The target was a Streptomyces protein containing an allene oxide cyclase barrel-like domain. Its binding site comprised several β-strands, a short helix and the adjoining loops.

Target sequence: MKETPVTPTRVTPRPPATFTLTGTFELTDGVVGDDAGGCKGGDGYDDIFEGTAVTVYDAAGTVVATGYLGDSTREGGTCRFSVSVGGVPTGRGFYKVEVSHRGTVQLTEAQARAGLFGASLG

Starting nanobody (VHH) sequence: QVQLVESGGGLVQPGGSLRLSCAASGFTFRFSIMNWVRQPPGKGLEWVSGINNDTGLATYADSVEGRFTIIRDNDKKMVYLQMTSLKTEDTAVYYCAKDGSRLNDGDPGEPDYLSEGQGTQVTVSS

In silico complex, binder last:
């Protein structure tokens, strides 16, 4: 048996362009201090801390990028986290972003590219 | 207490201009994403524009791109919406909103009151 030679069709392949999705996440209830001068979730919110997973889905529900909650800042009864998720592919129409397992927030690509992700819990 | 107070609405003719203002208090304004949303008569809320807290990048709904400009002033804790080339379809109550969606444990698409003031009416009519 002879395998047919595989010559890839020469399409000038280009990796999908990607962008960094940025924004903020705010916990407004159950806030406690952490050991590093920041803040985190207490009882009932112990899944919310610096390093909590952030998942980006495309319109079809496919995971297209992951990241984590970044630096936290306590402001009274709130804890604000930075969000930065690299490697998000362009061209998916809209995106859904989820912190931990707390539900998704939908963004158009323009909103996601412009750093307009914002969500609060509490 | 987060407070957002919109003003500057009014009655204008098609093709006219208005500038809406939003006075913010009760939070660290420069750390917040700010948005304009609107509610046309008999319809739900529609996102109009947003401006981020980091670089001041702004984006717009397709229906207003090229006609509206969102501006923030961190020193005065103000957000503005400069509207030009107004159309009858722009008739709505306009609200400014802090950050984004408030999550209700599994249903994040519902806006909450922290993202809205009382609004300001814009009416575009001949």
């Amino acid at each position: 048996m002879k395998e047919t030679p595989v010559t890839p069709t020469r399409v000038t392949p280009r990796p999908p362009a990607t962008f960094t999705l940025t924004g903020t996440f705010e916990l407004t209830d159950g806030v406690v201090g952490d050991d590093a001068g920041g803040c985190k979730g207490g009882d009932g919110y112990d899944d919310i801390f610096e390093g909590t997973a952030v998942t980006v889905y495309d319109a079809a529900g496919t995971v297209v990028a992951t990241g984590y909650l970044g630096d936290s800042t306590r402001e009274g009864g709130t804890c604000r986290f930075s969000v930065s998720v690299g490697g998000v592919p362009t061209g998916r129409g809209f995106y859904k972003v989820e912190v931990s397992h707390r539900g998704t927030v939908q963004l158009t690509e323009a909103q996601a590219r412009a750093g307009l992700f914002g969500a609060s819990l509490g | 207490q987060v407070q957002l107070v919109e003003s500057g609405g009014g009655l204008v003719q098609p093709g006219g201009s208005l500038r809406l203002s939003c006075a913010a208090s009760g939070f660290t304004f420069r750390f917040s994403i700010m948005n304009w949303v609107r509610q046309p008569p008999g319809k739900g809320l529609e996102w109009v524009s947003g401006i981020n807290n980091d670089t001041g990048l702004a984006t717009y709904a397709d229906s207003v791109e090229g006609r509206f400009t969102i501006i923030r002033d961190n020193d005065k804790k103000m957000v503005y919406l400069q509207m030009t080339s107004l159309k009858t379809e722009d008739t709505a109550v306009y609200y400014c909103a802090k950050d984004g969606s408030r999550l209700n444990d599994g249903d994040p698409g519902e806006p909450d009151y922290l993202s809205e003031g009382q609004g300001t009416q814009v009416t575009v009519s001949s």

All structures were predicted, and every verdict on binding was computed from their interfaces rather than measured. Numbering runs sequentially along each chain, without an antibody scheme.

In the starting model, the binder's long CDR3 loop lay along a target strand, with S101 and L103 making backbone hydrogen bonds to the stretch from target G118 to S120. Binder K98, D99 and D105 formed salt bridges with target E26, R80 and R102, respectively. Binder I33, W47, N52, L57 and T59 gathered around the target helix and the loop after it, from A110 to L116. Each design was built on the best so far, the incumbent, and its changes were kept only if it displaced that incumbent.

The first design changed I to V at position 51, L to Y at position 57 and L to Q at position 103. The calculation strongly disfavored it, finding no reliable binding arrangement. Binder L103 had packed against target F25, R102 and A119, and L57 against target A114. A polar amide plausibly suited the largely nonpolar site at 103 poorly, although the changes were not tested separately.

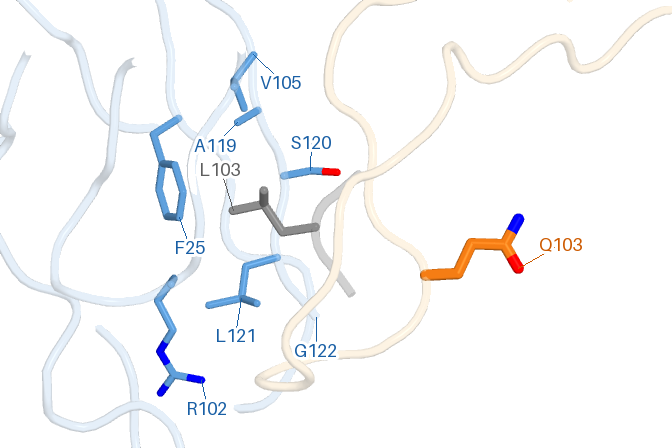
L to Q at position 103, overlaid on the earlier pose, with the old side chain gray, the new one orange and target residues including F25, R102 and A119 blue. The close-ups each come from a single predicted structure, whose polar contacts are dashed; only those that persist from model to model count as bonds in the text.

Changing N to Q at position 52, D to S at position 99 and S to W at position 101 was expected to hurt. The tryptophan kept the backbone pairing and reached target L107. However, Q52 lost the hydrogen bond to the backbone of target A114, and S99 gave up the salt bridge to target R80. These polar losses may have outweighed the added packing.

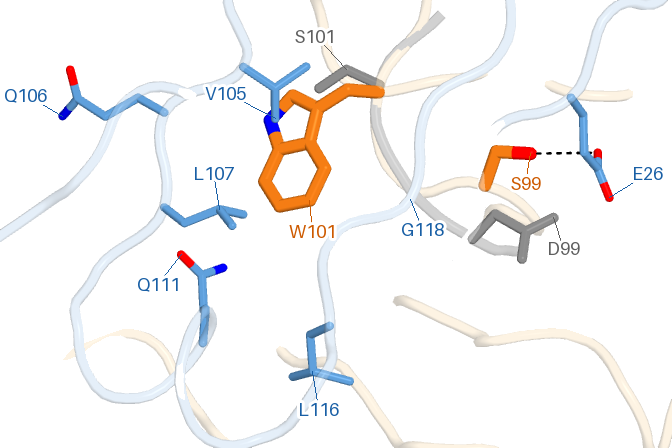
S to W at position 101 and D to S at position 99, with target E26, V105 and L107.

The next design combined T to Y at position 28, D to Q at position 99 and D to H at position 112, and was heavily disfavored. It could not be placed on the target with confidence. Binder D112 had no stable partner, so the likelier costs were T28's hydrogen bond to target E75 and D99's attraction to target R80.

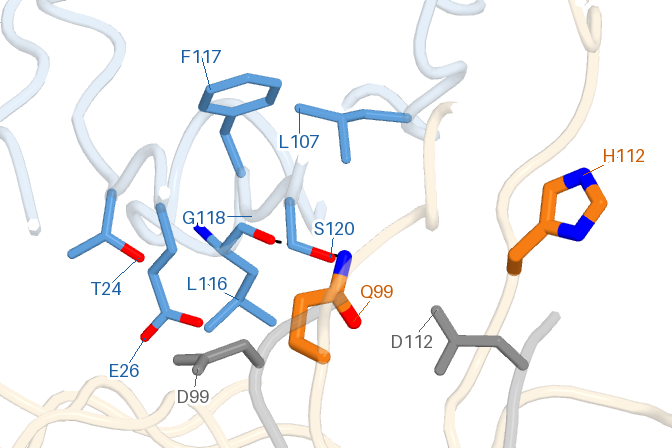
D to Q at position 99 and D to H at position 112, with target E26, G118 and S120.

Together, I to Y at position 33, N to D at position 52 and L to H at position 103 were expected to hurt greatly. No dependable complex emerged. Binder I33, which had rested on target L116, and L103 both became more polar aromatics. Aspartate also lacks the amide hydrogens that N52 had probably donated to the target backbone.

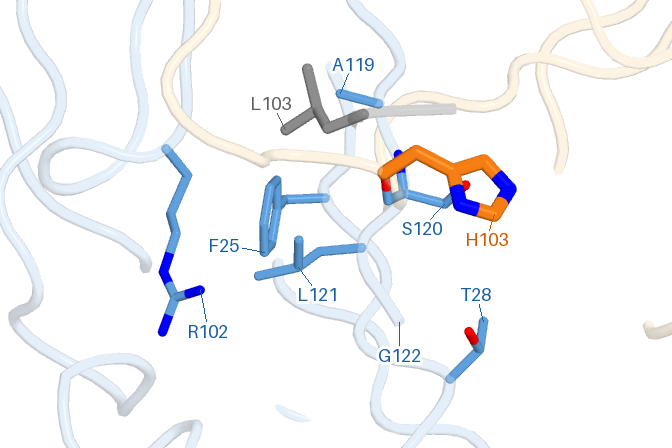
L to H at position 103, overlaid on the earlier pose beside target F25, R102 and A119.

A design with K to A at position 98, R to F at position 102 and L to I at position 103 was strongly disfavored, and its placement was uncertain. Binder R102 had only grazed the target, but alanine could not replace K98's salt bridge to target E26. Isoleucine kept position 103 hydrophobic, so any cost there presumably came from its shape.

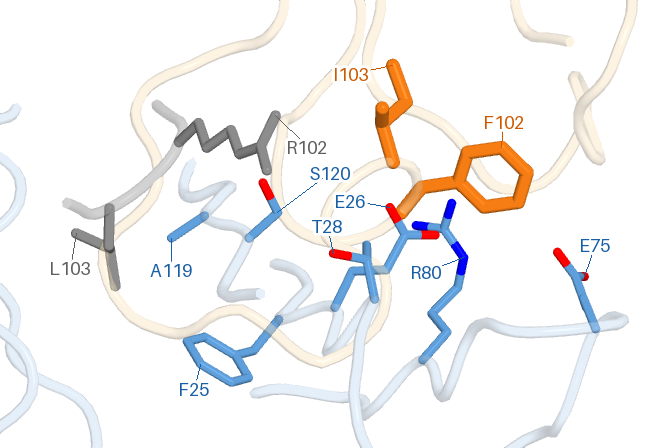
L to I at position 103 and R to F at position 102, overlaid on the earlier pose near target F25, A119 and S120.

Changing F to L at position 31, S to V at position 101 and P to V at position 108 was favored by the calculation. Binder V101 kept the backbone bonds to target G118 and S120 and the packing against target V105. Valine suits extended strands and nonpolar neighbors, which may explain the gain, though no change was isolated. L31 retained a backbone hydrogen bond to target R80 without the former packing, and V108 made no lasting contact. This design became the incumbent.

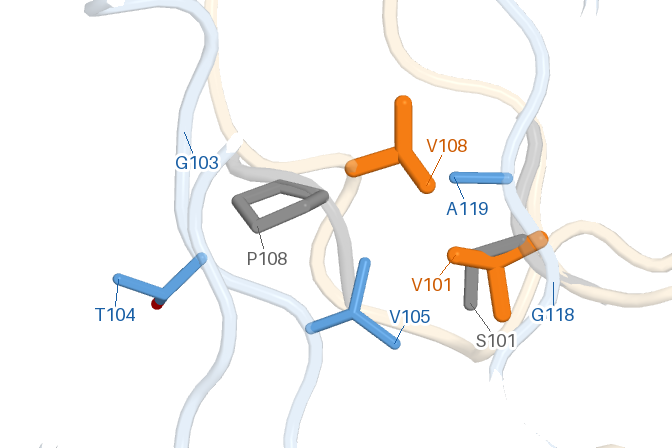
S to V at position 101 and P to V at position 108, with target T104, V105 and G118.

From there, K to N at position 98, G to N at position 100 and V to L at position 101 were expected to hurt badly. The prediction settled on no convincing complex. The charge that had paired with target E26 was gone, and larger side chains at 100 and 101 may have crowded the backbone pairing.

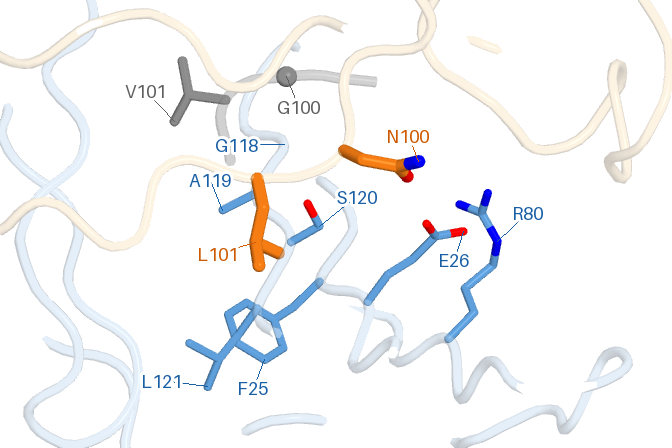
V to L at position 101 and G to N at position 100, overlaid on the earlier pose along target G118, A119 and S120.

Another design changed T to S at position 59, K to R at position 98 and L to G at position 103. It was strongly disfavored. Binder G103 kept its backbone bond to target S120 but lost the packing on F25 and A119, while S59 only brushed the helix. The salt bridges to target E26 and R80 disappeared, even though arginine preserved the positive charge. New contacts, including backbone bonds from binder G106 and V108 to target R102, did not compensate.

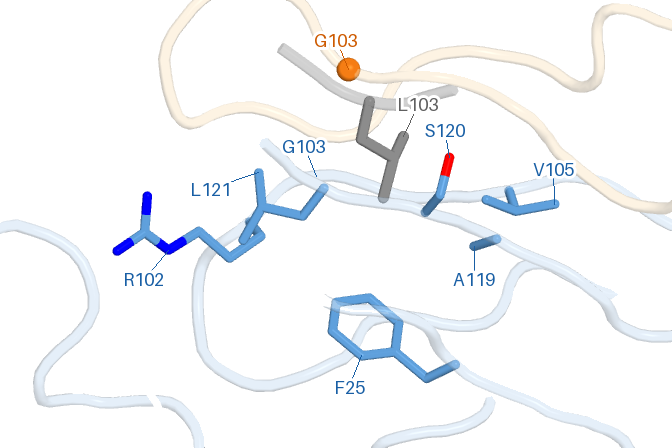
L to G at position 103, with target F25, A119 and S120.

The combination of G to Y at position 50, T to V at position 59 and D to T at position 107 was sharply disfavored, leaving no trustworthy pose. Binder G50 had lain just within reach of target L116, possibly with no room for a ring. Valine also removed the hydroxyl at 59, beside target A110 and Q111.

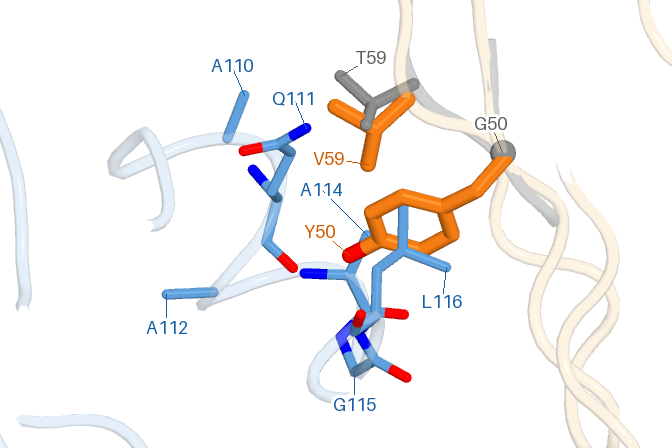
T to V at position 59 and G to Y at position 50, overlaid on the earlier pose near target A110, Q111 and L116.

Changing I to F at position 33, N to M at position 52 and G to S at position 100 was expected to hurt severely. The binder's placement became unreliable. Methionine could not reproduce N52's hydrogen bond, which in this incumbent went to the backbone of target G115, and phenylalanine may have been too bulky against target L116.

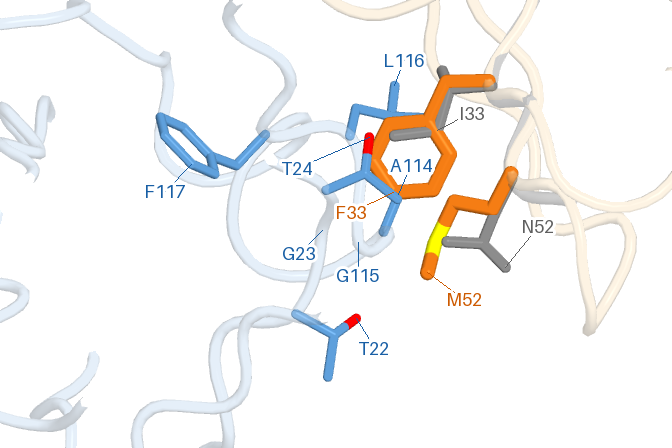
I to F at position 33 and N to M at position 52, overlaid on the earlier pose beside target G115 and L116.

Next came I to D at position 33, G to E at position 50 and N to D at position 104, which the calculation heavily disfavored. No credible pose was found. Binder N104 had lacked a steady partner, but positions 33 and 50 both faced target L116, where burying carboxylates against a hydrocarbon would probably be costly.

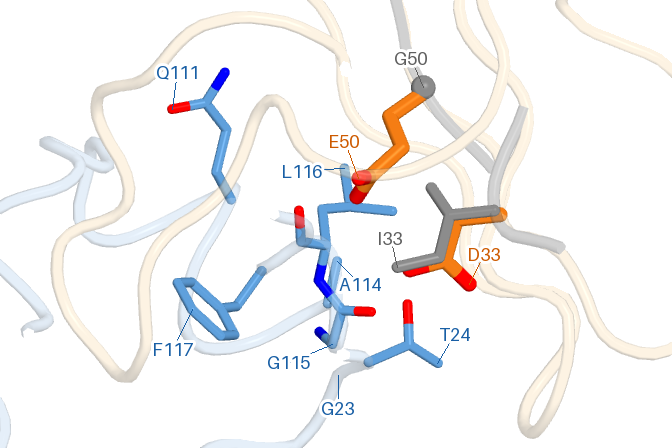
I to D at position 33 and G to E at position 50, overlaid on the earlier pose around target L116.

A design carrying N to Y at position 52, R to Y at position 102 and L to Y at position 114 was expected to hurt greatly, and gave no well-defined complex. Binder R102 and L114 had merely skimmed target S120. Suspicion therefore fell on position 52, where a large ring replaced a small amide bonded to the target backbone.

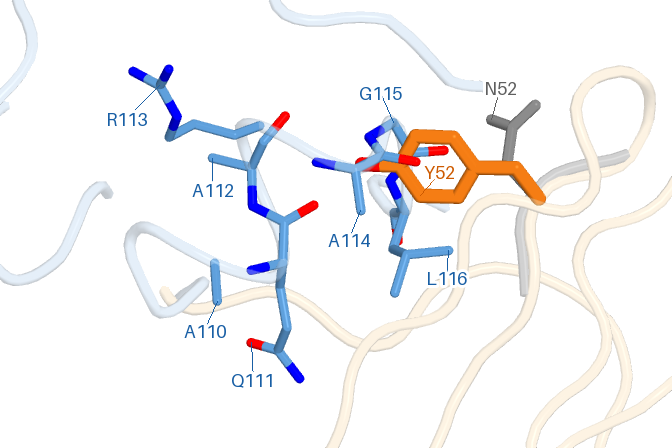
N to Y at position 52, overlaid on the earlier pose near target A114, G115 and L116.

Changing L to F at position 57, T to I at position 59 and D to Y at position 107 was disfavored. Binder F57 still rested on target A114, I59 extended its packing to target A114 and L116, and Y107 found no stable partner. Meanwhile, the unchanged N52 lost its hydrogen bond to target G115. Extra bulk at the helix may have disturbed this neighboring interaction.

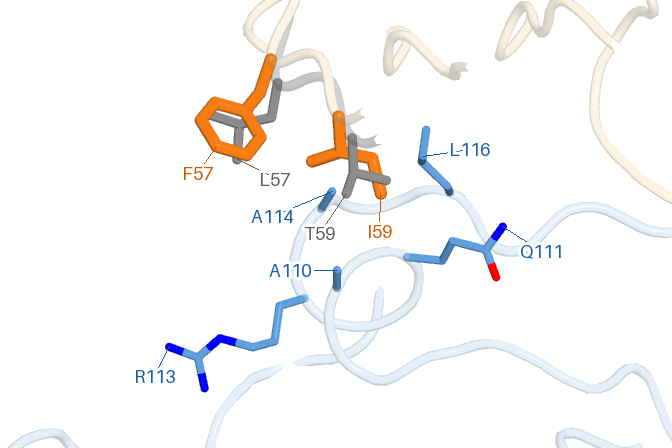
T to I at position 59 and L to F at position 57, with target A110, Q111, A114 and L116.

The combination of D to G at position 105, V to S at position 108 and P to G at position 111 was expected to help. None of the replaced residues had held a steady contact in the incumbent. Now binder S108 paired its backbone with target T104 and Q106, and the unchanged D107 hydrogen-bonded to target T104. The glycines may have freed the loop to lie against this edge, although individual contributions were unresolved. This design became the incumbent.

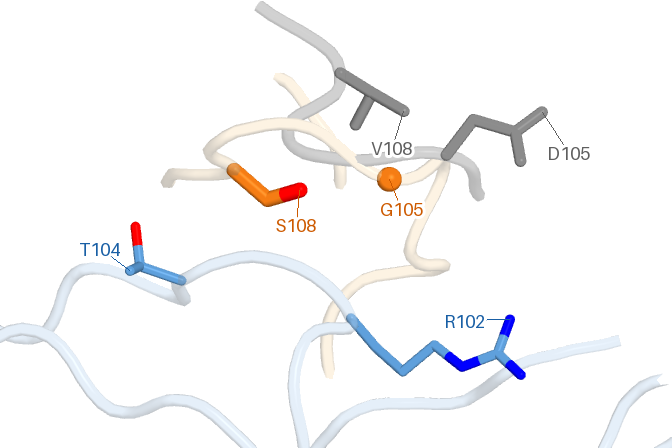
V to S at position 108 and D to G at position 105, with the old binder overlaid on the new pose near target R102 and T104.

On that background, I to W at position 51, N to I at position 52 and G to T at position 100 were strongly disfavored. The model offered no secure placement. Isoleucine could not supply N52's hydrogen bond, now directed again at target A114, and the other changes added bulk where contact had been light.

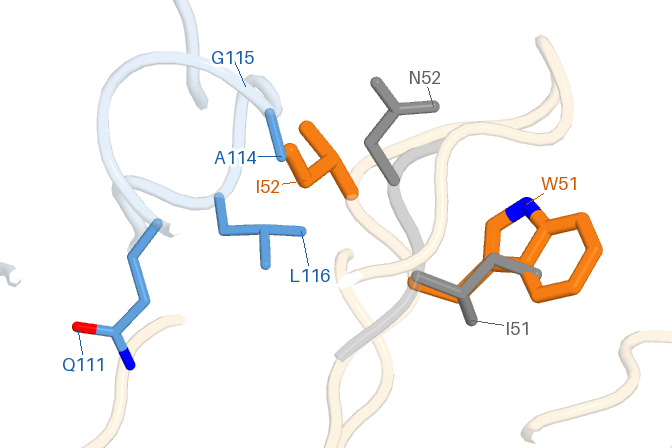
N to I at position 52 and I to W at position 51, overlaid on the earlier pose beside target A114 and L116.

Changing D to K at position 54, G to D at position 56 and L to G at position 57 was expected to hurt. Positions 54 and 56 had no persistent target contact before or after. The visible loss was L57's packing against target A114, which glycine could scarcely reach, suggesting that this small hydrophobic contact was useful.

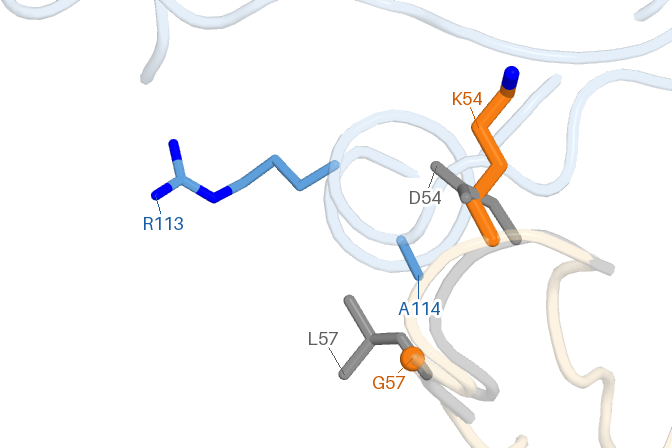
L to G at position 57 and D to K at position 54, with target R113 and A114.

A design with T to Y at position 28, T to W at position 59 and G to Q at position 100 was heavily disfavored and could not be positioned reliably. Binder T28 had hydrogen-bonded to target E75, T59 had fitted against the helix, and G100 had lain beside target G118 and A119. Each replacement was much larger, making crowding a plausible cause.

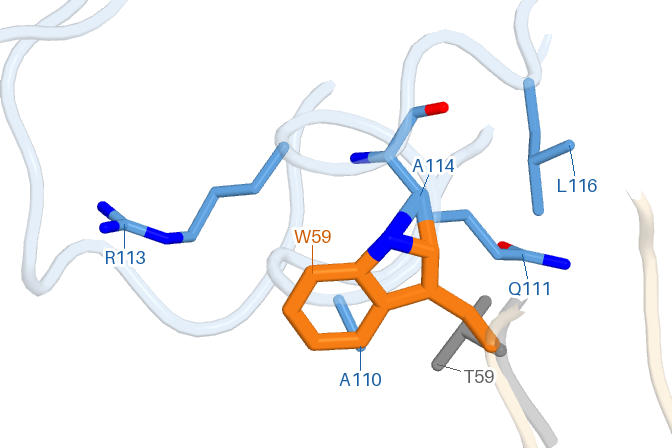
T to W at position 59, with target A110, Q111 and A114.

The best design overall was the fourteenth, which the calculation strongly favored over the start. It carried L31, V101, G105, S108 and G111, and its interface was predicted with confidence.

Final sequence: QVQLVESGGGLVQPGGSLRLSCAASGFTFRLSIMNWVRQPPGKGLEWVSGINNDTGLATYADSVEGRFTIIRDNDKKMVYLQMTSLKTEDTAVYYCAKDGVRLNGGDSGEGDYLSEGQGTQVTVSS

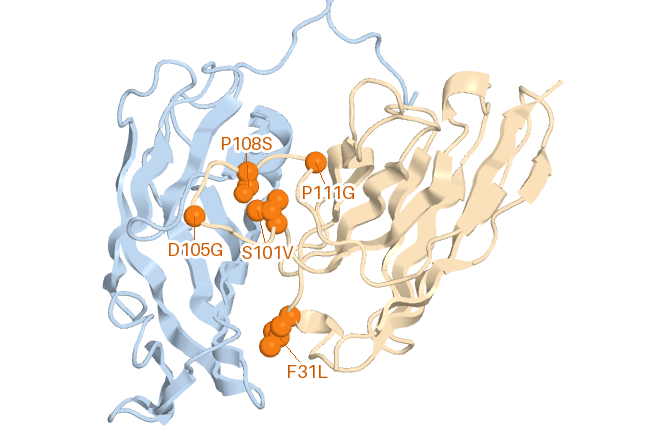
The final complex, with the target pale blue, the binder pale orange and side chains that differ from the start as orange spheres.

Against this target, the predictions favored a CDR3 that paired its backbone with target G118 and S120 through positions 101 and 103, and with target T104 and Q106 through position 108. They preferred compact valine at 101 against target V105 and A119, leucine at 103 against target F25, R102, A119 and L121, and a glycine-rich loop beyond. Lysine at 98 supplied the lasting salt bridge, to target E26, whereas the starting bridges to target R80 and R102 were absent from the best model.

Around the helix, the predictions favored aliphatic side chains at binder positions 33 and 57, a small hydrogen-bonding amide at 52 and threonine at 59, alongside the unvaried W47. Binder T28 kept its bond to target E75. Because changes always came in groups, the cautions remained inferences: avoid bulk or charge at binder positions 33 and 50, enlargement of G100, and replacement of N52, K98 or L103, even with close chemical relatives.